The target is a bacterial HPr family phosphocarrier protein.

Target sequence: MKTYMLDLNSIDRVKGFVSAIEKFDGYFDIATGRYVVDAKSIMGIFSMDLNRKIEFRILETNAQISEVEAAIAPYLA

Starting antibody Fv (heavy chain H: and light chain L:, each numbered sequentially): VH: QVQLQESGPGLVKPSETLSLTCAVSGYYVSYIKALGWIRQPPGKGLEWIGSIDYSGSTYYNPSLKSRVTISVDTSKNQFSLKLSSVTAADTAVYYCAGAFGKSSPPDNWGQGTLVTVSS VL: QSVLTQPPSVSAAPGQKVTISCSGSSSLMGKHKISWYQQLPGTAPKKLIYDDNKRPSGIPDRFSGSKSGTSATLGITGLQTGDEADYYCGTVDSSLNVVFGGGTKLEIK

In silico complex, binder last:
């Protein structure tokens, strides 16, 4: 499992991140502490405290990991 | 990693109901786009039994449809198979599986559990 | 009912290459993506190829997939004794039924 720290402190960053991840098949989540949501759920992400740094996790995917990493690079903390 | 694990009785009597549970770990079952059951009689090929998508809609193999129920228990992070009125022809290894998209064939498979139908 | 057809068996020597075919109706093959699965003896199927020709992370590039017309093909090069397995193609049809081919036994001789 690969884990990354994101900065999603604006509506535009959340929308951009979800758009970037939606094209990949797989299971991805976003966590802050014990609160975990589907990384592709824009409503779920907006329910989190977005002023904190957010953990993004690649749980399972068919995609090459390097392609996912390139897509999320603009949103890394 | 997302992991799936089948559980249930390995022996079922004819005419009874085969009941299996798939425990999902590493992800919430409610976020998986499609959840399904596939079986394989010894020495034979794969046969899809049915699926349930993230909206709760069910899809069953027409040859089994009248005997199959698939359901999800989000509180236990599990989903289940019930196959009623079993015969020896239902002896098989049963796999649970998850798919990344609701129109995708399976992506993740459990290890499988043998169910034998015998008196 | 949608059908995918595979040869029952293929064989080749270590180091050689093989192809395994999977055929279906023009509507099934034209509208839907094919996945390929390897099933080693006594184990669950493992996905080798998805979306006709894509390899999941961790699958060696000696496994390849293609689709043309009504036929999909799994290619395996540099055959190893550990490749001896059953291989299945699979898809989802327009009614959201999952469809598997009958399986192909690969023998390494």
């Amino acid at each position: 499992m690969k884990t990354y720290m994101l900065d999603l402190n604006s509506i535009d960053r959340v929308k951009g991140f979800v758009s970037a991840i939606e094209k990949f098949d797989g299971y991805f989540d976003i966590a802050t502490g014990r609160y975990v949501v589907d990384a592709k759920s824009i409503m779920g992400i907006f329910s989190m405290d977005l002023n904190r740094k957010i953990e993004f996790r690649i749980l399972e995917t068919n995609a090459q990991i390097s392609e996912v990493e390139a897509a999320i690079a603009p949103y890394l903390a | 990693q997302v992991q799936l694990q089948e559980s249930g009785p390995g022996l079922v009597k004819p005419s009874e109901t085969l009941s299996l549970t798939c425990a999902v770990s590493g992800y919430y079952v409610s976020y998986i786009k499609a959840l399904g059951w596939i079986r394989q009689p010894p020495g034979k090929g794969l046969e899809w039994i049915g699926s349930i998508d993230y909206s709760g809609s069910t899809y069953y193999n027409p040859s089994l449809k009248s005997r199959v129920t698939i359901s999800v228990d989000t509180s236990k992070n599990q989903f289940s198979l019930k196959l009623s009125s079993v015969t020896a022809a239902d002896t098989a290894v049963y796999y649970c599986a998850g798919a990344f998209g609701k129109s995708s064939p399976p992506d993740n498979w459990g290890q499988g559990t043998l169910v034998t139908v015998s008196s | 009912q949608s059908v995918l057809t595979q040869p029952p068996s293929v064989s080749a020597a270590p180091g050689q290459k093989v192809t395994i075919s999977c055929s279906g109706s023009s509507s099934l093959m034209g509208k839907h993506k094919i996945s390929w699965y390897q099933q080693l003896p006594g184990t669950a199927p493992k996905k080798l190829i998805y979306d006709d020709n894509k390899r999941p992370s961790g699958i060696p590039d000696r496994f390849s997939g293609s689709k043309s017309g009504t036929s999909a093909t799994l290619g395996i090069t540099g055959l190893q004794t550990g490749d001896e397995a059953d291989y299945y193609c699979g898809t989802v049809d327009s009614s959201l039924n999952v469809v598997f081919g009958g399986g192909t036994k690969l023998e390494i001789k």

Every structure and binding outcome here is a computed prediction, and nothing has been measured.

## Mutant 1: L:S57N

Is L:S57N, in CDR-L2, predicted to strengthen, weaken or preserve binding relative to the starting design, our first reference?

Result: Strengthens it, by this estimate. Serine and asparagine make the same backbone hydrogen bond with target N62, so the side chain offers no obvious explanation. Neighboring L:P56 now touches N62, which may help. This mutant becomes the reference.

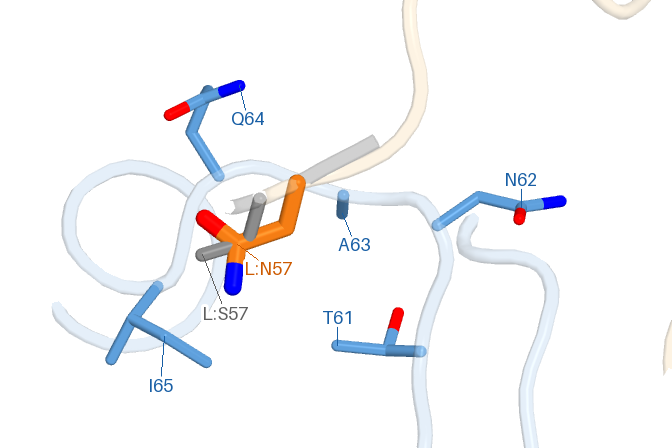
L:S57N near target N62 and Q64, with the old side chain gray, the new one orange and target residues blue. Each close-up shows one of several predicted models, with close polar atoms joined by dashes; a bond that most other predictions lack is treated as absent in the text.

## Mutant 2: H:Y31F

If we make H:Y31F in CDR-H1, do we lose predicted affinity?

Result: Yes, it falls. Phenylalanine lies against target V36, V37 and D38, but lacks the hydroxyl that bonds to the V36 backbone. H:N108 also shifts its hydrogen bond from target E60 to target Y27. Either change could matter in this background.

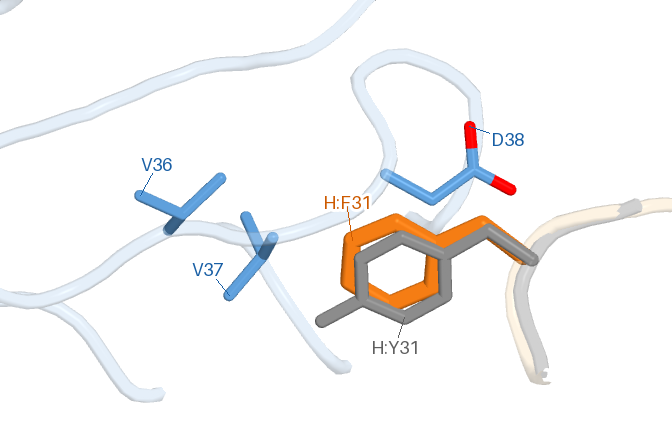
H:Y31F beside target V36, V37 and D38.

## Mutant 3: H:Y27F, H:D107S, L:Y50L

Do H:Y27F, H:D107S and L:Y50L together favor modeled binding or disfavor it?

Result: They strongly disfavor it. H:F27 still touches target Y27 and L59, but loses D29 and the hydrogen bond to the F28 backbone. The other two positions keep similar contacts with target N62. Elsewhere, H:K33 loses its salt bridge to target D38, and H:Y31 its bond to V36. No single substitution can be blamed.

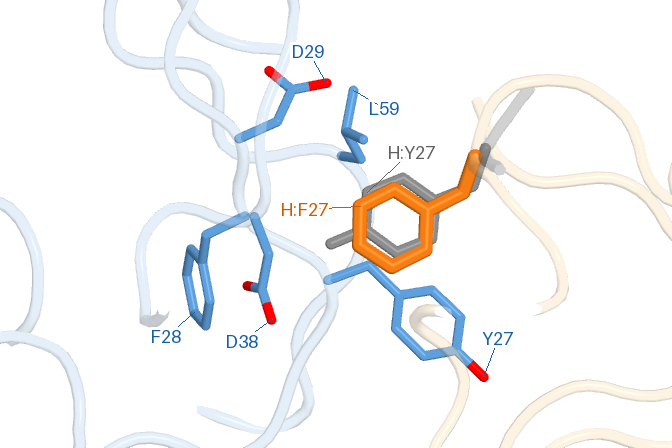
H:Y27F with target Y27, F28, D29 and L59.

## Mutant 4: H:Y28P, H:Y31F, H:N108K

Put plainly, do H:Y28P, H:Y31F and H:N108K help or harm predicted binding?

Result: They help. In CDR-H3, lysine turns a hydrogen bond with target E60 into a salt bridge, a natural fit for an acidic partner. H:P28 gives up contact with target V36, which H:F31 now covers. New hydrogen bonds link the H:V2 and H:A99 backbones to target E60 and Y27. The credit cannot be divided, and all three substitutions enter the reference.

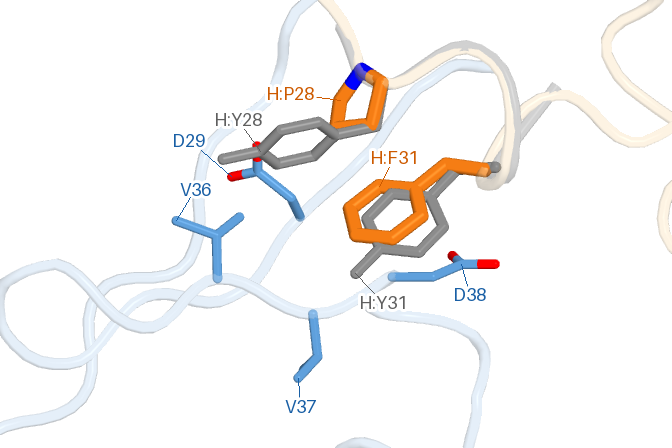
H:Y31F and H:Y28P near target V36, V37 and D38.

## Mutant 5: H:Y27H, H:G98M, H:K108T

Would a mutant with H:Y27H, H:G98M and H:K108T be expected to bind more weakly or more strongly than the reference?

Result: Much more weakly, most likely. Threonine only grazes target E60 and cannot form the salt bridge, while histidine loses the hydrogen bond to target F28. H:M98 adds contact with target Y27 and E60, apparently too little to compensate.

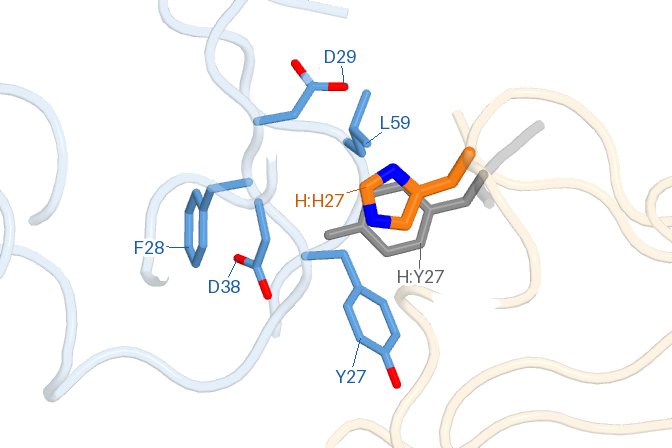
H:Y27H with target Y27, F28 and L59.

## Mutant 6: H:G98E

By our best estimate, does H:G98E in CDR-H3 strengthen, weaken or preserve binding?

Result: It greatly weakens predicted binding. Glycine just brushes target Y27, and with glutamate the complex cannot be modeled reliably. A larger, negative side chain may suit this acidic neighborhood poorly, or may distort the loop.

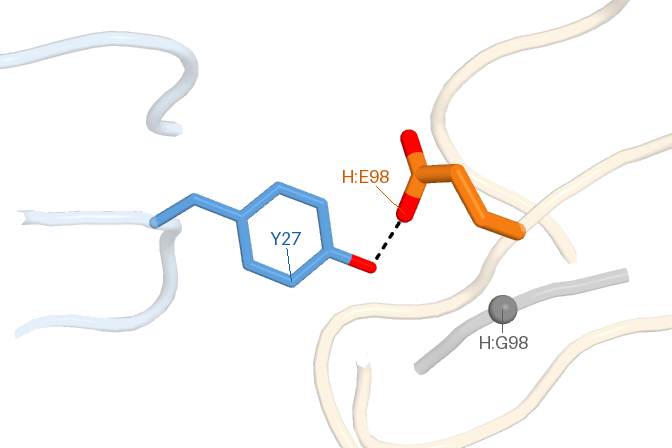
H:G98E beside target Y27.

## Mutant 7: H:F100R

Does H:F100R, also in CDR-H3, cost us predicted affinity?

Result: Yes, a great deal. The phenylalanine spans target D25, G26, Y27, E60, T61 and N62, whereas the arginine mutant has no dependable placement. Despite the nearby acids, a flexible positive side chain seems a poor replacement for a flat, hydrophobic ring.

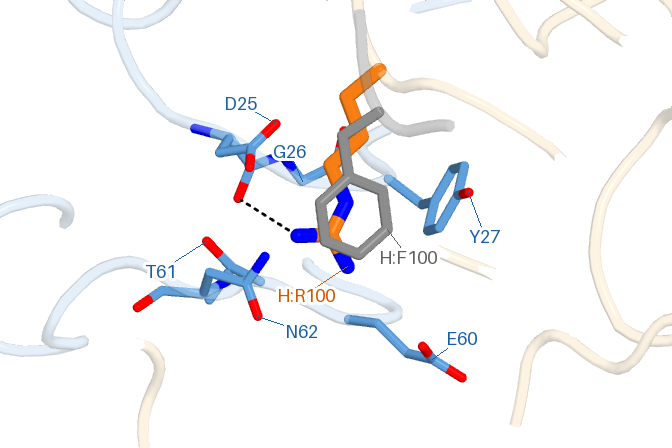
H:F100R with target D25 to Y27 and E60 to N62.

## Mutant 8: L:P56H

Does L:P56H in CDR-L2 favor or disfavor computed binding?

Result: Neither, it seems. Histidine rests against target N62 as proline does. H:F100 gains a backbone hydrogen bond with target G26, while H:D107 loses its bond to N62. The reference keeps proline.

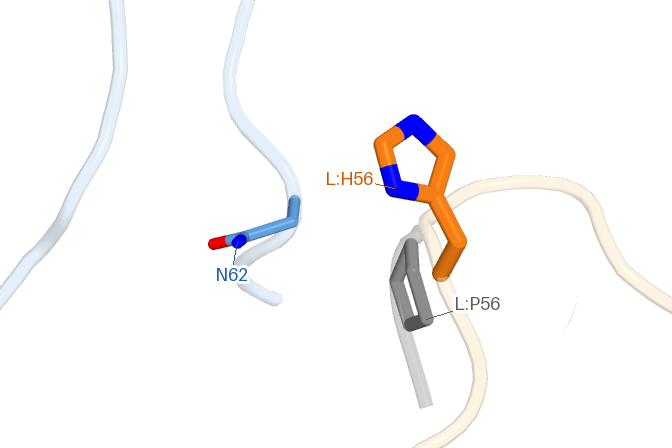
L:P56H beside target N62.

## Mutant 9: H:Y27A, H:I32S, H:F100N

Are H:Y27A, H:I32S and H:F100N predicted to help binding or harm it?

Result: They harm it badly. All three original side chains press against target Y27. With small or polar replacements, no trustworthy complex emerges, plausibly because so much hydrophobic surface disappears at once.

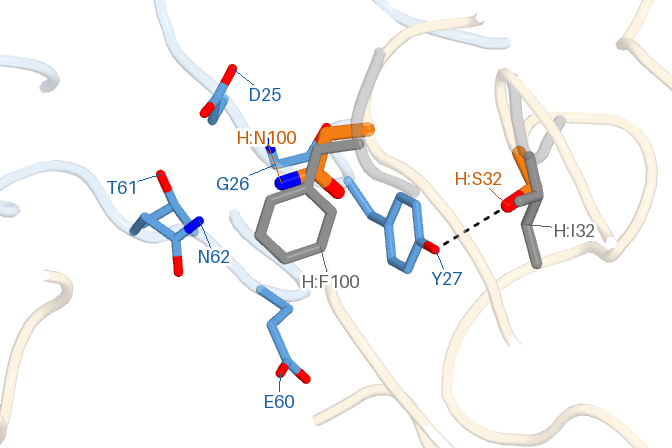
H:F100N and H:I32S near target D25 to Y27 and E60 to N62.

## Mutant 10: H:F31Y, H:K108N, L:P56V

With H:F31Y, H:K108N and L:P56V, is expected binding weaker or stronger than the reference?

Result: Probably neither, as they come out roughly equal. H:Y31 regains its hydrogen bond to target V36. H:N108 trades the E60 salt bridge for a hydrogen bond to target Y27. L:V56 keeps contact with target N62, and its neighbors reach Q64. Gains and losses may cancel, and the reference stays.

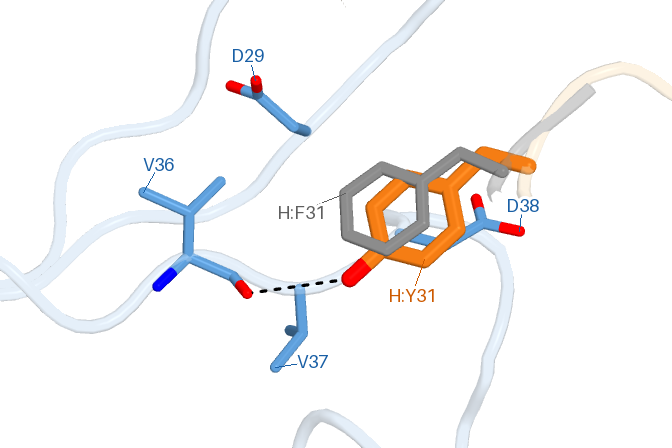
H:F31Y beside target V36, V37 and D38.

## Mutant 11: H:I32Y, H:D107L, L:P56Y

Do we estimate that H:I32Y, H:D107L and L:P56Y strengthen, weaken or preserve binding?

Result: They weaken it sharply, by this estimate. In the reference, H:I32 touches target Y27, L:P56 touches N62, and H:D107 hydrogen-bonds to N62. Leucine cannot make that bond, and the tyrosines may crowd the interface, but the modeled complex is too uncertain to tell.

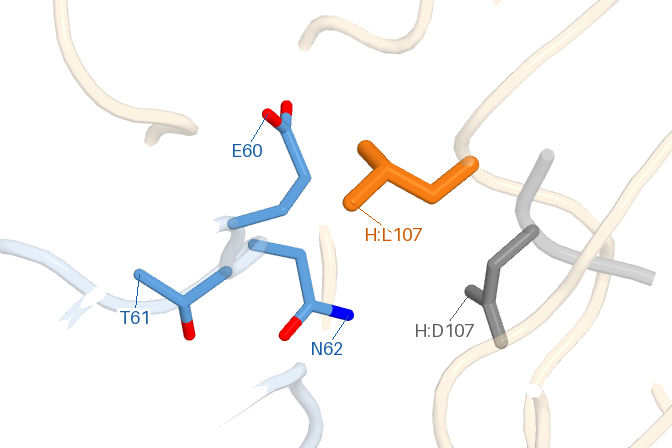
H:D107L near target E60, T61 and N62.

## Mutant 12: H:Y27H, H:I32M, L:Y50W

If we make H:Y27H, H:I32M and L:Y50W, does predicted affinity drop?

Result: No, it is about the same. Histidine again loses target F28, while methionine maintains contact with target Y27. Tryptophan keeps target D25 and N62 and adds a hydrogen bond to the N62 backbone, perhaps offsetting the loss. The reference is unchanged.

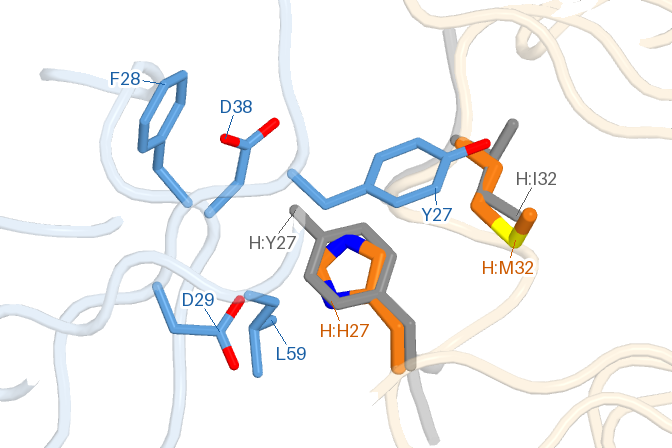
H:Y27H and H:I32M near target Y27, F28 and L59.

## Mutant 13: H:F31Y

On its own, does H:F31Y favor or disfavor modeled binding?

Result: It strongly disfavors it. Tyrosine still touches target V37 and D38, but loses V36 and, unlike in mutant 10, makes no hydrogen bond there. Read alongside mutant 2, this suggests that the hydroxyl is worthwhile only when its surroundings let it reach the V36 backbone.

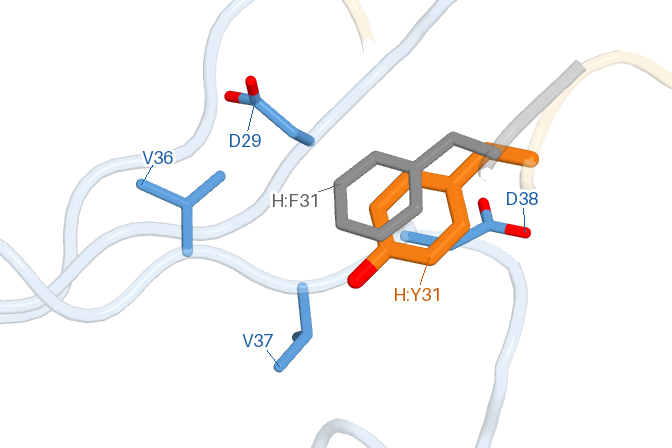
H:F31Y with target D29, V36, V37 and D38.

## Mutant 14: L:L96K

Does L:L96K in CDR-L3 help or harm predicted binding?

Result: It helps. Neither residue makes lasting contact with the target, so any effect is presumably indirect. H:Y27 reaches target D29, H:F100 gains a backbone hydrogen bond with G26, and H:S104 bonds to D25, which no longer has the like-charged H:D107 close by. This mutant becomes the reference.

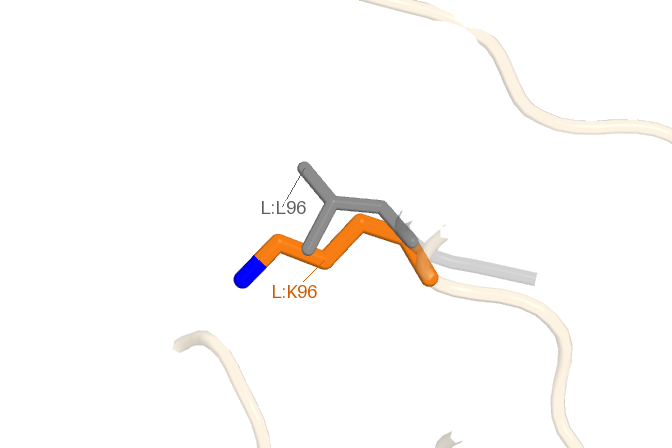
L:L96K, with no target residue close enough to be drawn.

## Mutant 15: L:Y50T

Should we expect the framework mutant L:Y50T to bind more weakly or more strongly than the reference?

Result: Far more weakly, most likely. The shorter threonine still touches target N62 but loses the hydrogen bond to its backbone. The newly gained contacts with target D29, G26 and D25 vanish, and L:D51 sits near the like-charged D25.

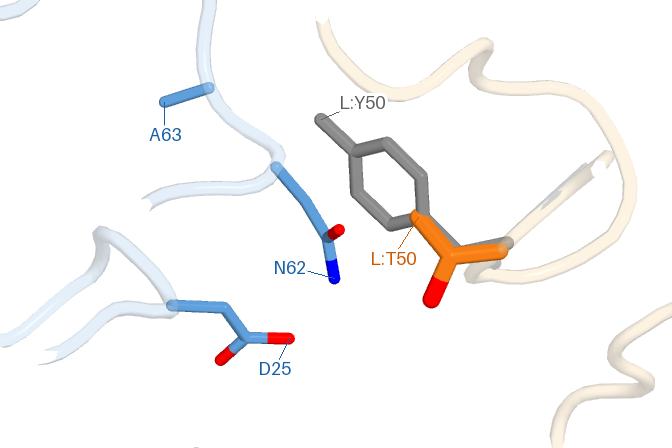
L:Y50T near target D25, N62 and A63.

## Mutant 16: H:Y54D, H:S103T, L:Y50T

What is our best estimate for H:Y54D, H:S103T and L:Y50T together: is binding strengthened, weakened or preserved?

Result: Strengthened, by this estimate. L:T50 again lacks the bond to target N62, H:T103 makes no stable target contact, and H:D54 in CDR-H2 brings a negative charge near target D38. H:F31 gains target D29 and the G26 backbone bond survives, but the contacts do not really explain the improvement. One or both heavy-chain substitutions apparently change how L:Y50T is tolerated. All three are kept.

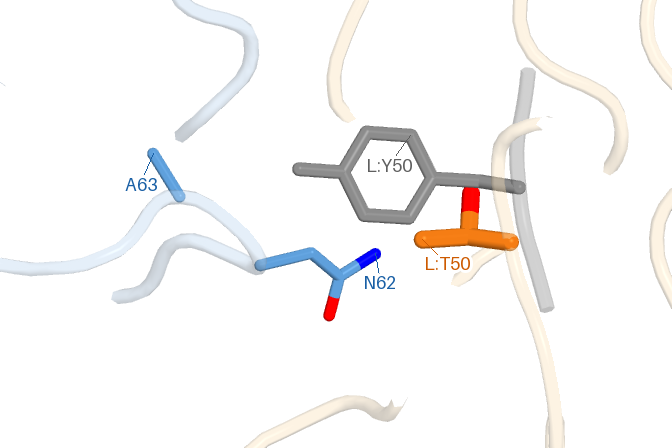
L:Y50T beside target N62 and A63.

## The final design

Mutant 16 is the best overall, with a confidently modeled interface and far better predicted binding than the start. It carries H:Y28P, H:Y31F, H:Y54D, H:S103T, H:N108K, L:Y50T, L:S57N and L:L96K.

Final sequence: VH: QVQLQESGPGLVKPSETLSLTCAVSGYPVSFIKALGWIRQPPGKGLEWIGSIDDSGSTYYNPSLKSRVTISVDTSKNQFSLKLSSVTAADTAVYYCAGAFGKTSPPDKWGQGTLVTVSS VL: QSVLTQPPSVSAAPGQKVTISCSGSSSLMGKHKISWYQQLPGTAPKKLITDDNKRPNGIPDRFSGSKSGTSATLGITGLQTGDEADYYCGTVDSSKNVVFGGGTKLEIK

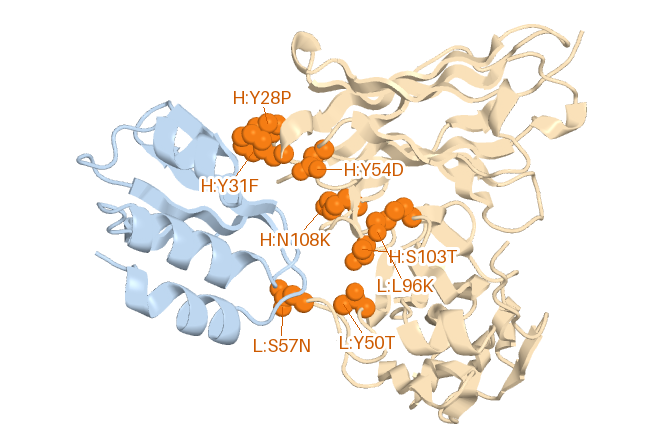
The whole final complex, with the target pale blue, the binder pale orange and side chains that differ from the start as orange spheres.

## What this target wants

The predictions favor hydrophobic and aromatic side chains around target Y27. H:F100 bridges the D25 to Y27 and E60 to N62 stretches, supported by H:V2 and H:I32. H:Y27 adds a hydrogen bond to the target F28 backbone, although histidine passes in one combination. Target V36 to D38 suits an aromatic ring at H:31, with phenylalanine preferred once H:P28 and H:K108 are present.

Around this core, the favored design pairs H:K108 with target E60 and H:K33 with target D38, while H:D107, L:T50 and L:P56 meet target N62. L:56 appears fairly permissive, and L:N57 and L:K96 each improve predicted binding without a clear side-chain contact to account for it.

The predictions argue against glutamate at H:98, arginine at H:100, stripping the large side chains from around target Y27, and shortening L:Y50 to threonine on its own. Preferences at H:31 and L:50 depend on the rest of the antibody, so a substitution there is best judged in the background that will carry it.